# Nanobody variants against an antitoxin Xre-like helix-turn-helix protein

The target was an antitoxin Xre-like helix-turn-helix domain-containing protein from Gammaproteobacteria.

Target sequence: MNASLQTVEFTRDQCVAGLRTALRILDKWNASGEQACRILRISRSTYTRGRQGDAQWSVSLDMDQMHRISFVLNIHAALRTIFDNPENVYGFPGMENANAFFNGRTPLDVMAQGDFISLYETFRRVDALRGAQW

Starting nanobody, numbered sequentially along the chain: QLQLQESGPGLVKPSETLSLTCTVSGGSINNFLYQDGWIRQPPGKGLEWIGHIDLLGYTEYNPSLENRVTISVDTSKNQFSLKLSSVTAADTAVYYCARRNIATRDITHRGQGTLVTVSS

This is the structural model for those sequences.
Amino acid sequence: MNASLQTVEFTRDQCVAGLRTALRILDKWNASGEQACRILRISRSTYTRGRQGDAQWSVSLDMDQMHRISFVLNIHAALRTIFDNPENVYGFPGMENANAFFNGRTPLDVMAQGDFISLYETFRRVDALRGAQW
Amino acid sequence: QLQLQESGPGLVKPSETLSLTCTVSGGSINNFLYQDGWIRQPPGKGLEWIGHIDLLGYTEYNPSLENRVTISVDTSKNQFSLKLSSVTAADTAVYYCARRNIATRDITHRGQGTLVTVSS
């Protein structure tokens, strides 16, 4: 399903900051480099450079990549709301999950399939643990 | 700037279906960063969440209403809608359409509201 995405331009500083934050989260989730690249749809070069902390480095990311970064951040934020214990916040994505959507797979493995819908659906299942109400 | 506007009948007979439409202007309903939904305020009471929908069509409803409520989206018209079946006097309320940020859960936009009275 191809939904019409909003055209929002991000500055290079916003892209770098978002990317670095998402990569730190993925590291704490114990994502491999291959998994992180598939989740964010970034090249191995971008992955390596984003982790180095080089103040002179900048990157331009498209809307799909920025949405993926946003949802990694969203999942992390939801987990922090749900769990008081850092071991659960950072361990949950690596634990096998019996929910019908995950079907015994880990949330990290599902996200690493590389399609945006898997990442978005993972967010929905995690966020639902906070209740759906407004 | 983005605005939401409710429309629909203000008077509905008991046992019939309440039907409202929210028209989004100044922005697109197609946005993964937001959820669009309905809340209501019965006279003298607090706000009650009815449900929401995302652009993929996924819905969540208030469990107390879920067997009577349908929320849908029409992207070609930039609209989303509410149908609440089998209404009673308890469904009399001011109905608001609203948009919230999916990550922060803050309501970022809300319509002005429309009173729907359920009466013979």

All structures and outcomes here were computed rather than measured, with the effect of each swap inferred from how a structure prediction rated the interface.

## CDR3 and the target's helical face

The A103F variant was predicted to bind more tightly than the starting design, and it became the incumbent, the design on which further swaps were made. The alanine, in the binder's CDR3, had touched only target N74. Phenylalanine kept that contact and also reached target S70, F71 and F123. A broad nonpolar ring suits a patch with aromatic residues of its own, so the gain probably came from covering surface that a methyl group could not reach.

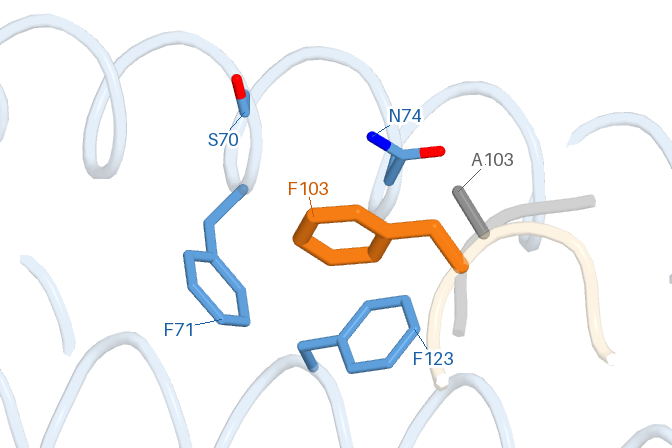
A103F is shown with target S70, F71, N74 and F123, with the old side chain in gray, the new one in orange and target residues in blue. Dashes in these pictures mark polar contacts in a single prediction; some don't hold up in repeat predictions, and the text doesn't count them.

With F103L, predicted binding was much weaker, and the incumbent kept its phenylalanine. The nanobody adopted a different pose, in which residue 103 had left the patch around target F71 and made a backbone hydrogen bond to target R80. Because the whole binder had moved, this model said little about how leucine would fit the original site.

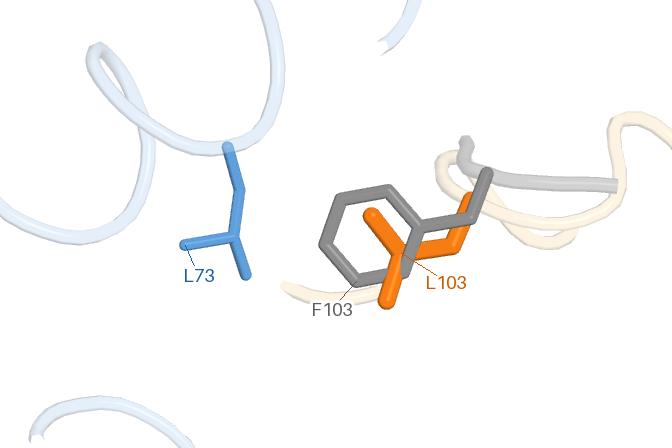
F103L is shown with target L73, with the old binder laid onto the new pose.

## CDR1 and CDR3 around target R124 and W134

Q35D, in CDR1, tightened predicted binding and joined A103F in the incumbent. The glutamine had only grazed target W134, whereas the aspartate formed a salt bridge with target R124. Binder Y58 stopped resting against that arginine, and binder R100 now lay close to it, bringing like charges together. The carboxylate plausibly helped by supplying negative charge to this positive corner of the interface.

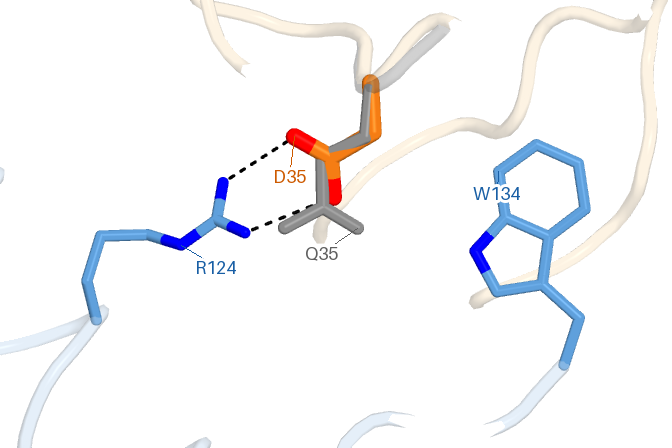
Q35D is shown with target R124 and W134.

The G37D variant was predicted to bind far more weakly than the incumbent and was set aside. This CDR1 glycine had made only marginal contact with W134, the target's C-terminal residue. With aspartate there, the nanobody could not be placed with confidence, so no new contacts could be read. Glycine has no side chain, and adding one may have crowded the tryptophan or disturbed the binder's own structure.

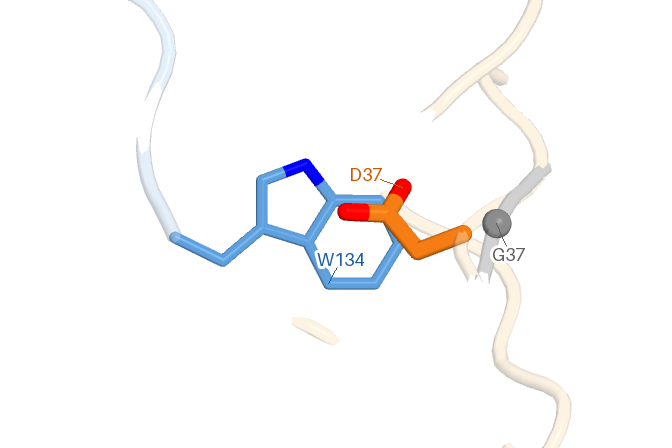
G37D is shown with target W134, with the variant laid onto the earlier design's pose.

R99T left predicted binding about the same, and the incumbent retained R99. Arginine and threonine alike only brushed target W134 from this CDR3 position. Losing both length and positive charge to so little effect suggested that the side chain contributed little to the interface.

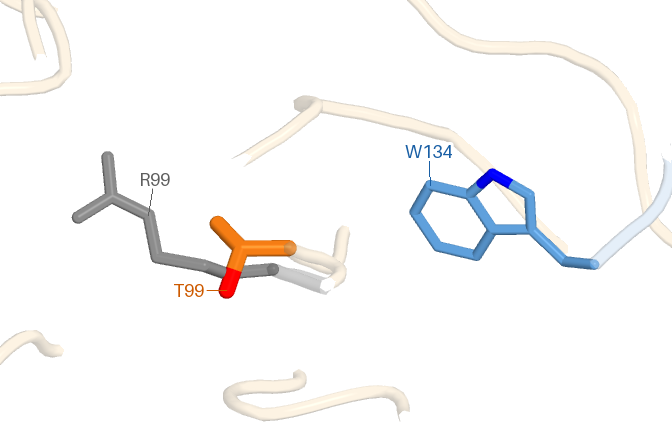
R99T is shown with target W134.

One residue along, R100T made predicted binding much weaker and was not kept. The arginine had lain against target W134, although its charge was close to that of target R124. Threonine made no consistent contact with the target. The loss also spread, as binder W49 came away from target A132 and Q133, and binder H52 from target A132. Any relief from charge repulsion was apparently outweighed by a looser hold on the target's tail.

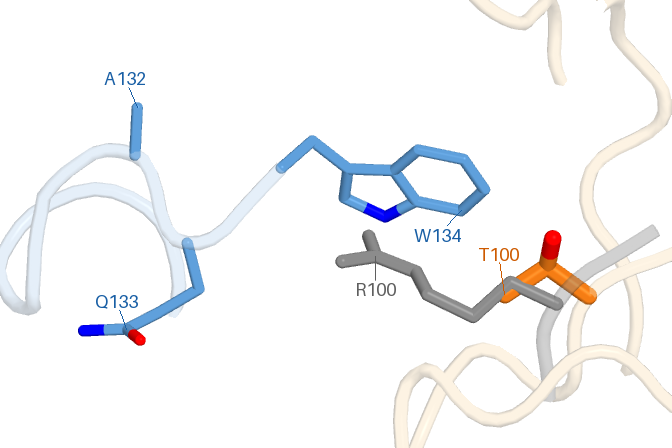
R100T is shown with target A132, Q133 and W134.

Back in CDR1, the G37I variant was predicted to bind far more weakly, so glycine stayed. Where the incumbent had placed G37 at the edge of target W134, this variant gave no reliable pose. A nonpolar side chain had now fared as poorly as an acidic one, which pointed to a need for space or for glycine's backbone freedom more than to a problem with charge.

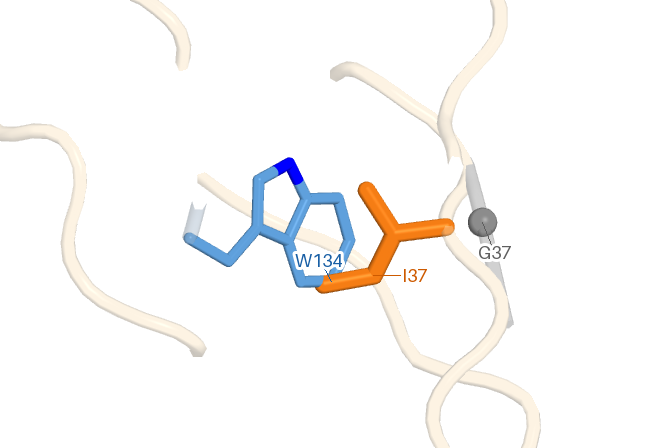
G37I is shown with target W134, with the variant laid onto the earlier design's pose.

D35G greatly weakened predicted binding, and the incumbent kept D35. The swap removed the carboxylate that had paired with target R124, and the resulting complex was too uncertain to interpret. The lost salt bridge was probably only part of the cause, since the earlier designs with glutamine had docked without it. Glycine may also have made this stretch of the binder too flexible.

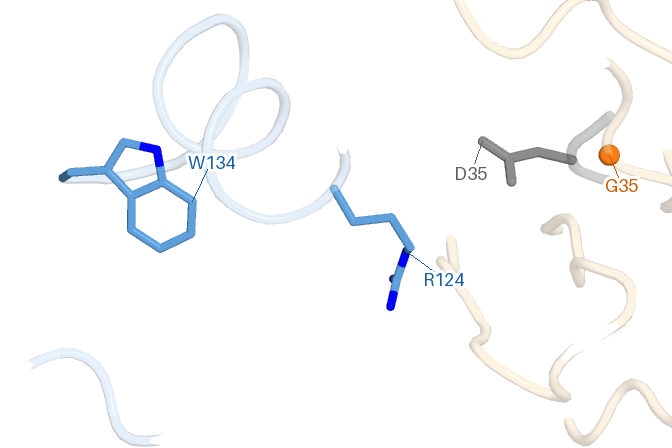
D35G is shown with target R124 and W134.

The R100L variant was predicted to bind more weakly and was dropped. Leucine might seem a natural partner for a tryptophan, but it did not maintain the arginine's contact with target W134 or find another. Binder W49 again lost target A132 and Q133, and binder H52 lost target A132. The penalty was smaller than with threonine, a difference these contacts did not explain. Nonpolar character alone seemed unable to replace arginine's reach and flat guanidinium group.

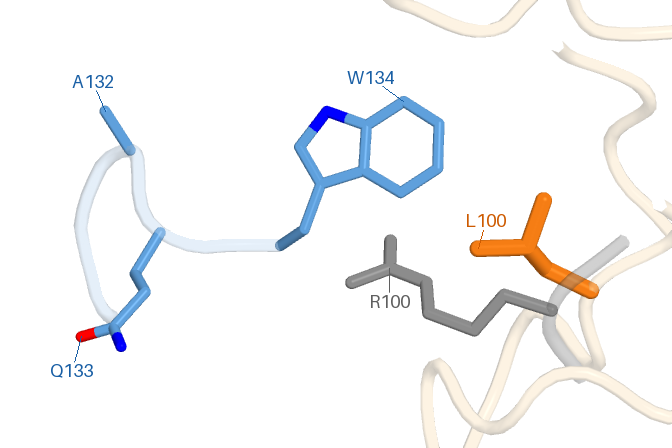
R100L is shown with target A132, Q133 and W134.

## CDR3 at the aromatic patch and the target's tail

F103L was tried again, now on the incumbent carrying D35, and was once more predicted to bind much more weakly. This time leucine stayed at the patch, touching target F71, N74 and F123 but losing S70. The contacts changed little for so large a penalty, which suggested that a branched side chain could touch the same neighbors without fitting them as closely as a flat ring. Binder F103 was retained.

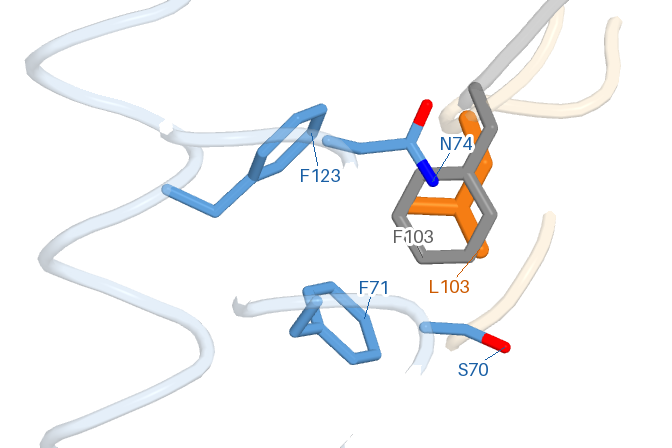
F103L is shown with target S70, F71, N74 and F123.

At the base of CDR3, A98M weakened predicted binding and was not carried forward. Methionine touched target W134 just as alanine had, and binder I39 gained a contact with the same tryptophan. However, binder H52 lost its hydrogen bond to target W134, and both W49 and H52 of the binder lost target A132. The longer side chain probably nudged the tail out of its seat, so the added contact came at the cost of existing ones.

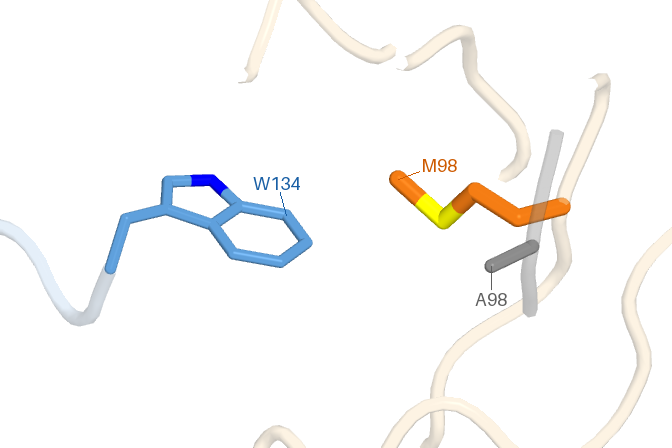
A98M is shown with target W134.

For F103M, the prediction was much weaker binding, and the incumbent stood. Methionine reached target S70, F71 and N74 but not F123, while binder I102 picked up a contact with target R124. Alanine, leucine and methionine had now all ranked below phenylalanine at this position. The simplest inference was that the patch favored the size and shape of an aromatic ring over general hydrophobicity.

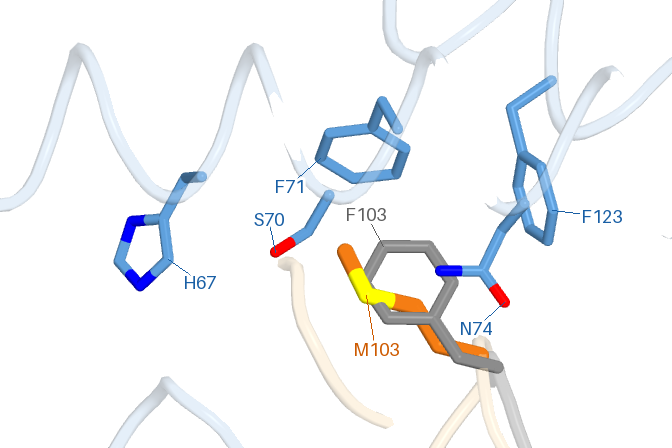
F103M is shown with target H67, S70, F71, N74 and F123.

## CDR2 along the tail and the adjoining helix

The H52V variant was predicted to bind more weakly, so histidine remained. It had rested against target A132 and W134 and hydrogen-bonded to the latter, whereas the shorter, nonpolar valine made no lasting contact. Binder W49 and E60 also lost target A132, and binder R105 lost its hydrogen bond to the backbone of target G131. Added packing between binder D54 and target Y120 did not make up the difference. The histidine's polar ring seemed to help position the whole tail.

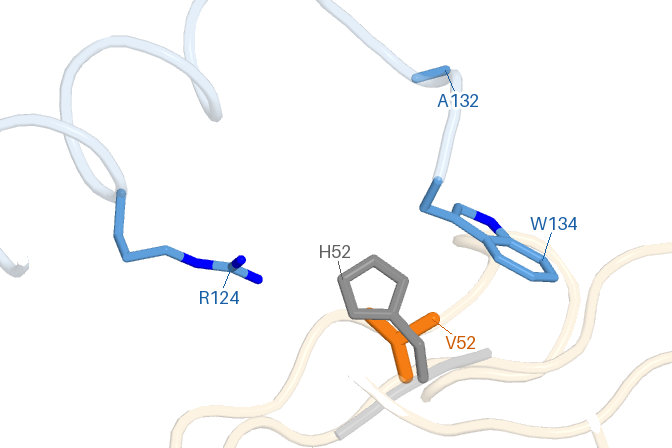
H52V is shown with target R124, A132 and W134.

L55F gave tighter predicted binding and was carried forward with Q35D and A103F. The leucine, in CDR2, had touched target Y120. Phenylalanine kept that contact and extended to target I117, about one turn away on the same helix. Those side chains offered a largely nonpolar surface, and the larger ring probably covered more of it.

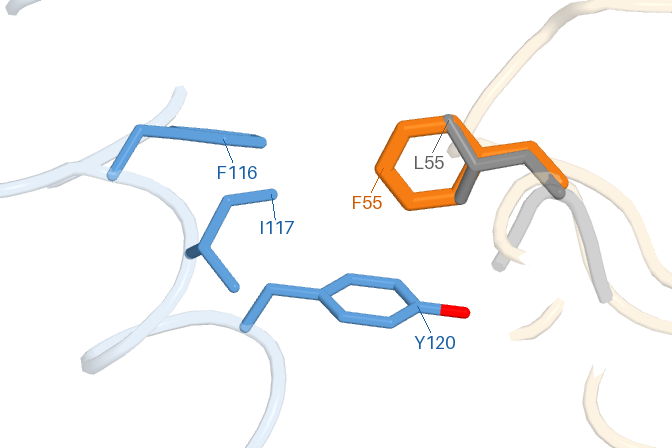
L55F is shown with target F116, I117 and Y120.

## CDR1 and CDR3 in and around the tail's binding site

With G37R, the nanobody was predicted to bind far more weakly than the new incumbent, and the swap was discarded. Glycine had scarcely touched target W134, while arginine made a hydrogen bond to the backbone of target Q133. The pose shifted, and binder I102 met target R124. Binder W49 and H52 both lost target A132, and H52 also lost its hydrogen bond to target W134. Acidic, nonpolar and basic replacements had all carried large penalties, consistent with a position that had little room for a side chain.

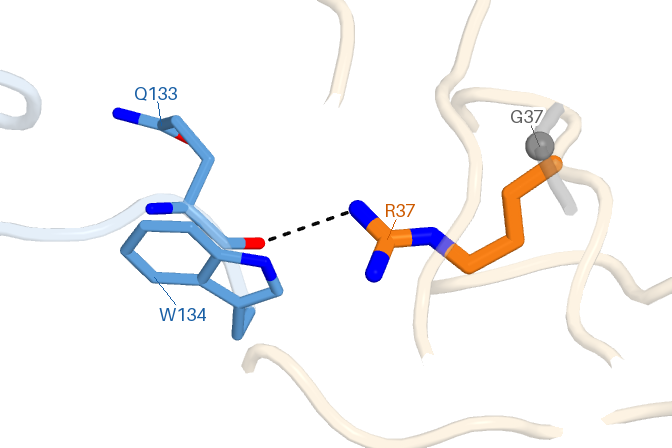
G37R is shown with target Q133 and W134.

R100H led to weaker predicted binding, leaving arginine in place. Histidine kept contact with target W134 and removed the close pairing of like charges with target R124, and binder R105 gained a contact with target Q133. Even so, binder W49 lost target A132 and Q133, and binder H52 lost target A132. These losses were common to every replacement of binder R100, suggesting that arginine helped hold the tail where other binder residues could reach it.

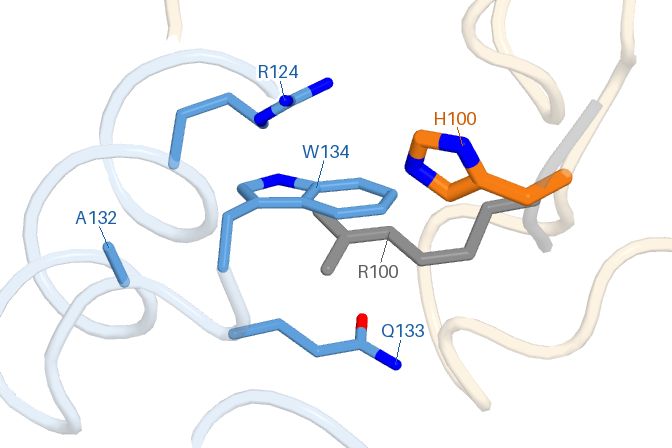
R100H is shown with target R124, A132, Q133 and W134.

The Y34Q variant was predicted to bind about as tightly as the incumbent, which kept Y34. Neither side chain at this CDR1 position made a persistent contact with the target. Binder I102 lost its contact with target Y120, at no evident cost.

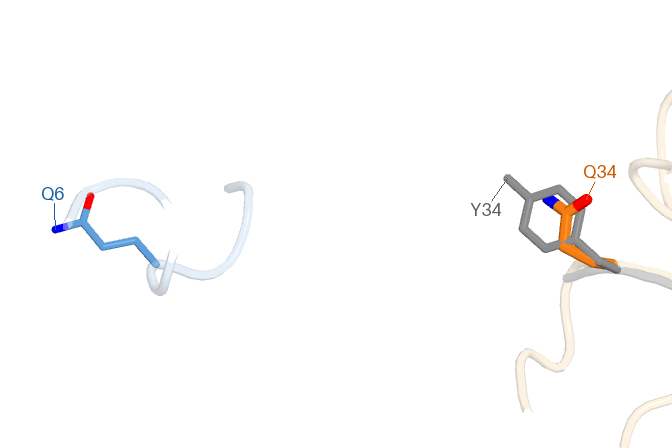
Y34Q is shown with target Q6.

## The whole interface

The best design of the series was Q35D+L55F+A103F. It was predicted to bind much more tightly than the starting nanobody, and its interface was modelled with confidence.

Final sequence: QLQLQESGPGLVKPSETLSLTCTVSGGSINNFLYDDGWIRQPPGKGLEWIGHIDFLGYTEYNPSLENRVTISVDTSKNQFSLKLSSVTAADTAVYYCARRNIFTRDITHRGQGTLVTVSS

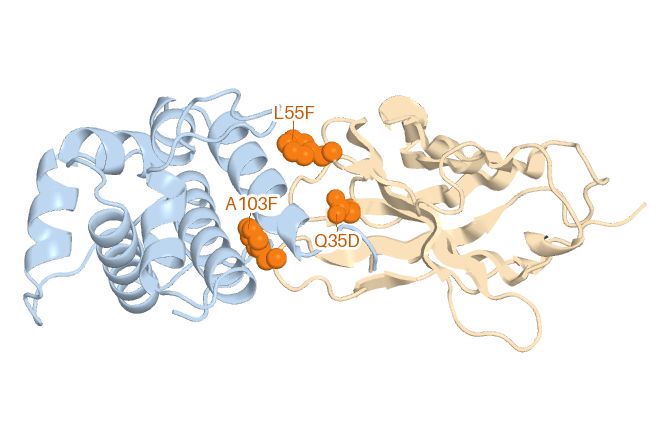
The whole final complex is shown with the target in pale blue, the binder in pale orange and the side chains that differ from the start as orange spheres.

On the target's helices, the predictions favored aromatic rings at binder positions 103 and 55. Binder F103 covered target S70, F71, N74 and F123, while binder F55 lay against target I117 and Y120. They also favored an acidic side chain at binder position 35, where aspartate paired with target R124. Binder F32, D54, L56, I102 and R105 contacted the helices too, but were never swapped, so their preferences remained untested.

At the target's tail, from A132 to W134, the predictions favored leaving room for the tryptophan and supporting it from the sides. In the binder, that meant glycine at 37, a small residue such as alanine at 98, a hydrogen-bonding histidine at 52 and a long arginine at 100, alongside the untested W49, E60 and I107. Binder positions 34 and 99 each tolerated the one swap tried.

The binder changes to avoid, according to the predictions, were added bulk at 37 or 98, glycine at 35, a nonaromatic residue at 103, and shorter side chains at 52 or 100. Gaining a contact or removing a like-charge pair did not improve predicted binding when it also loosened the hold of binder W49 and H52 on the target's tail.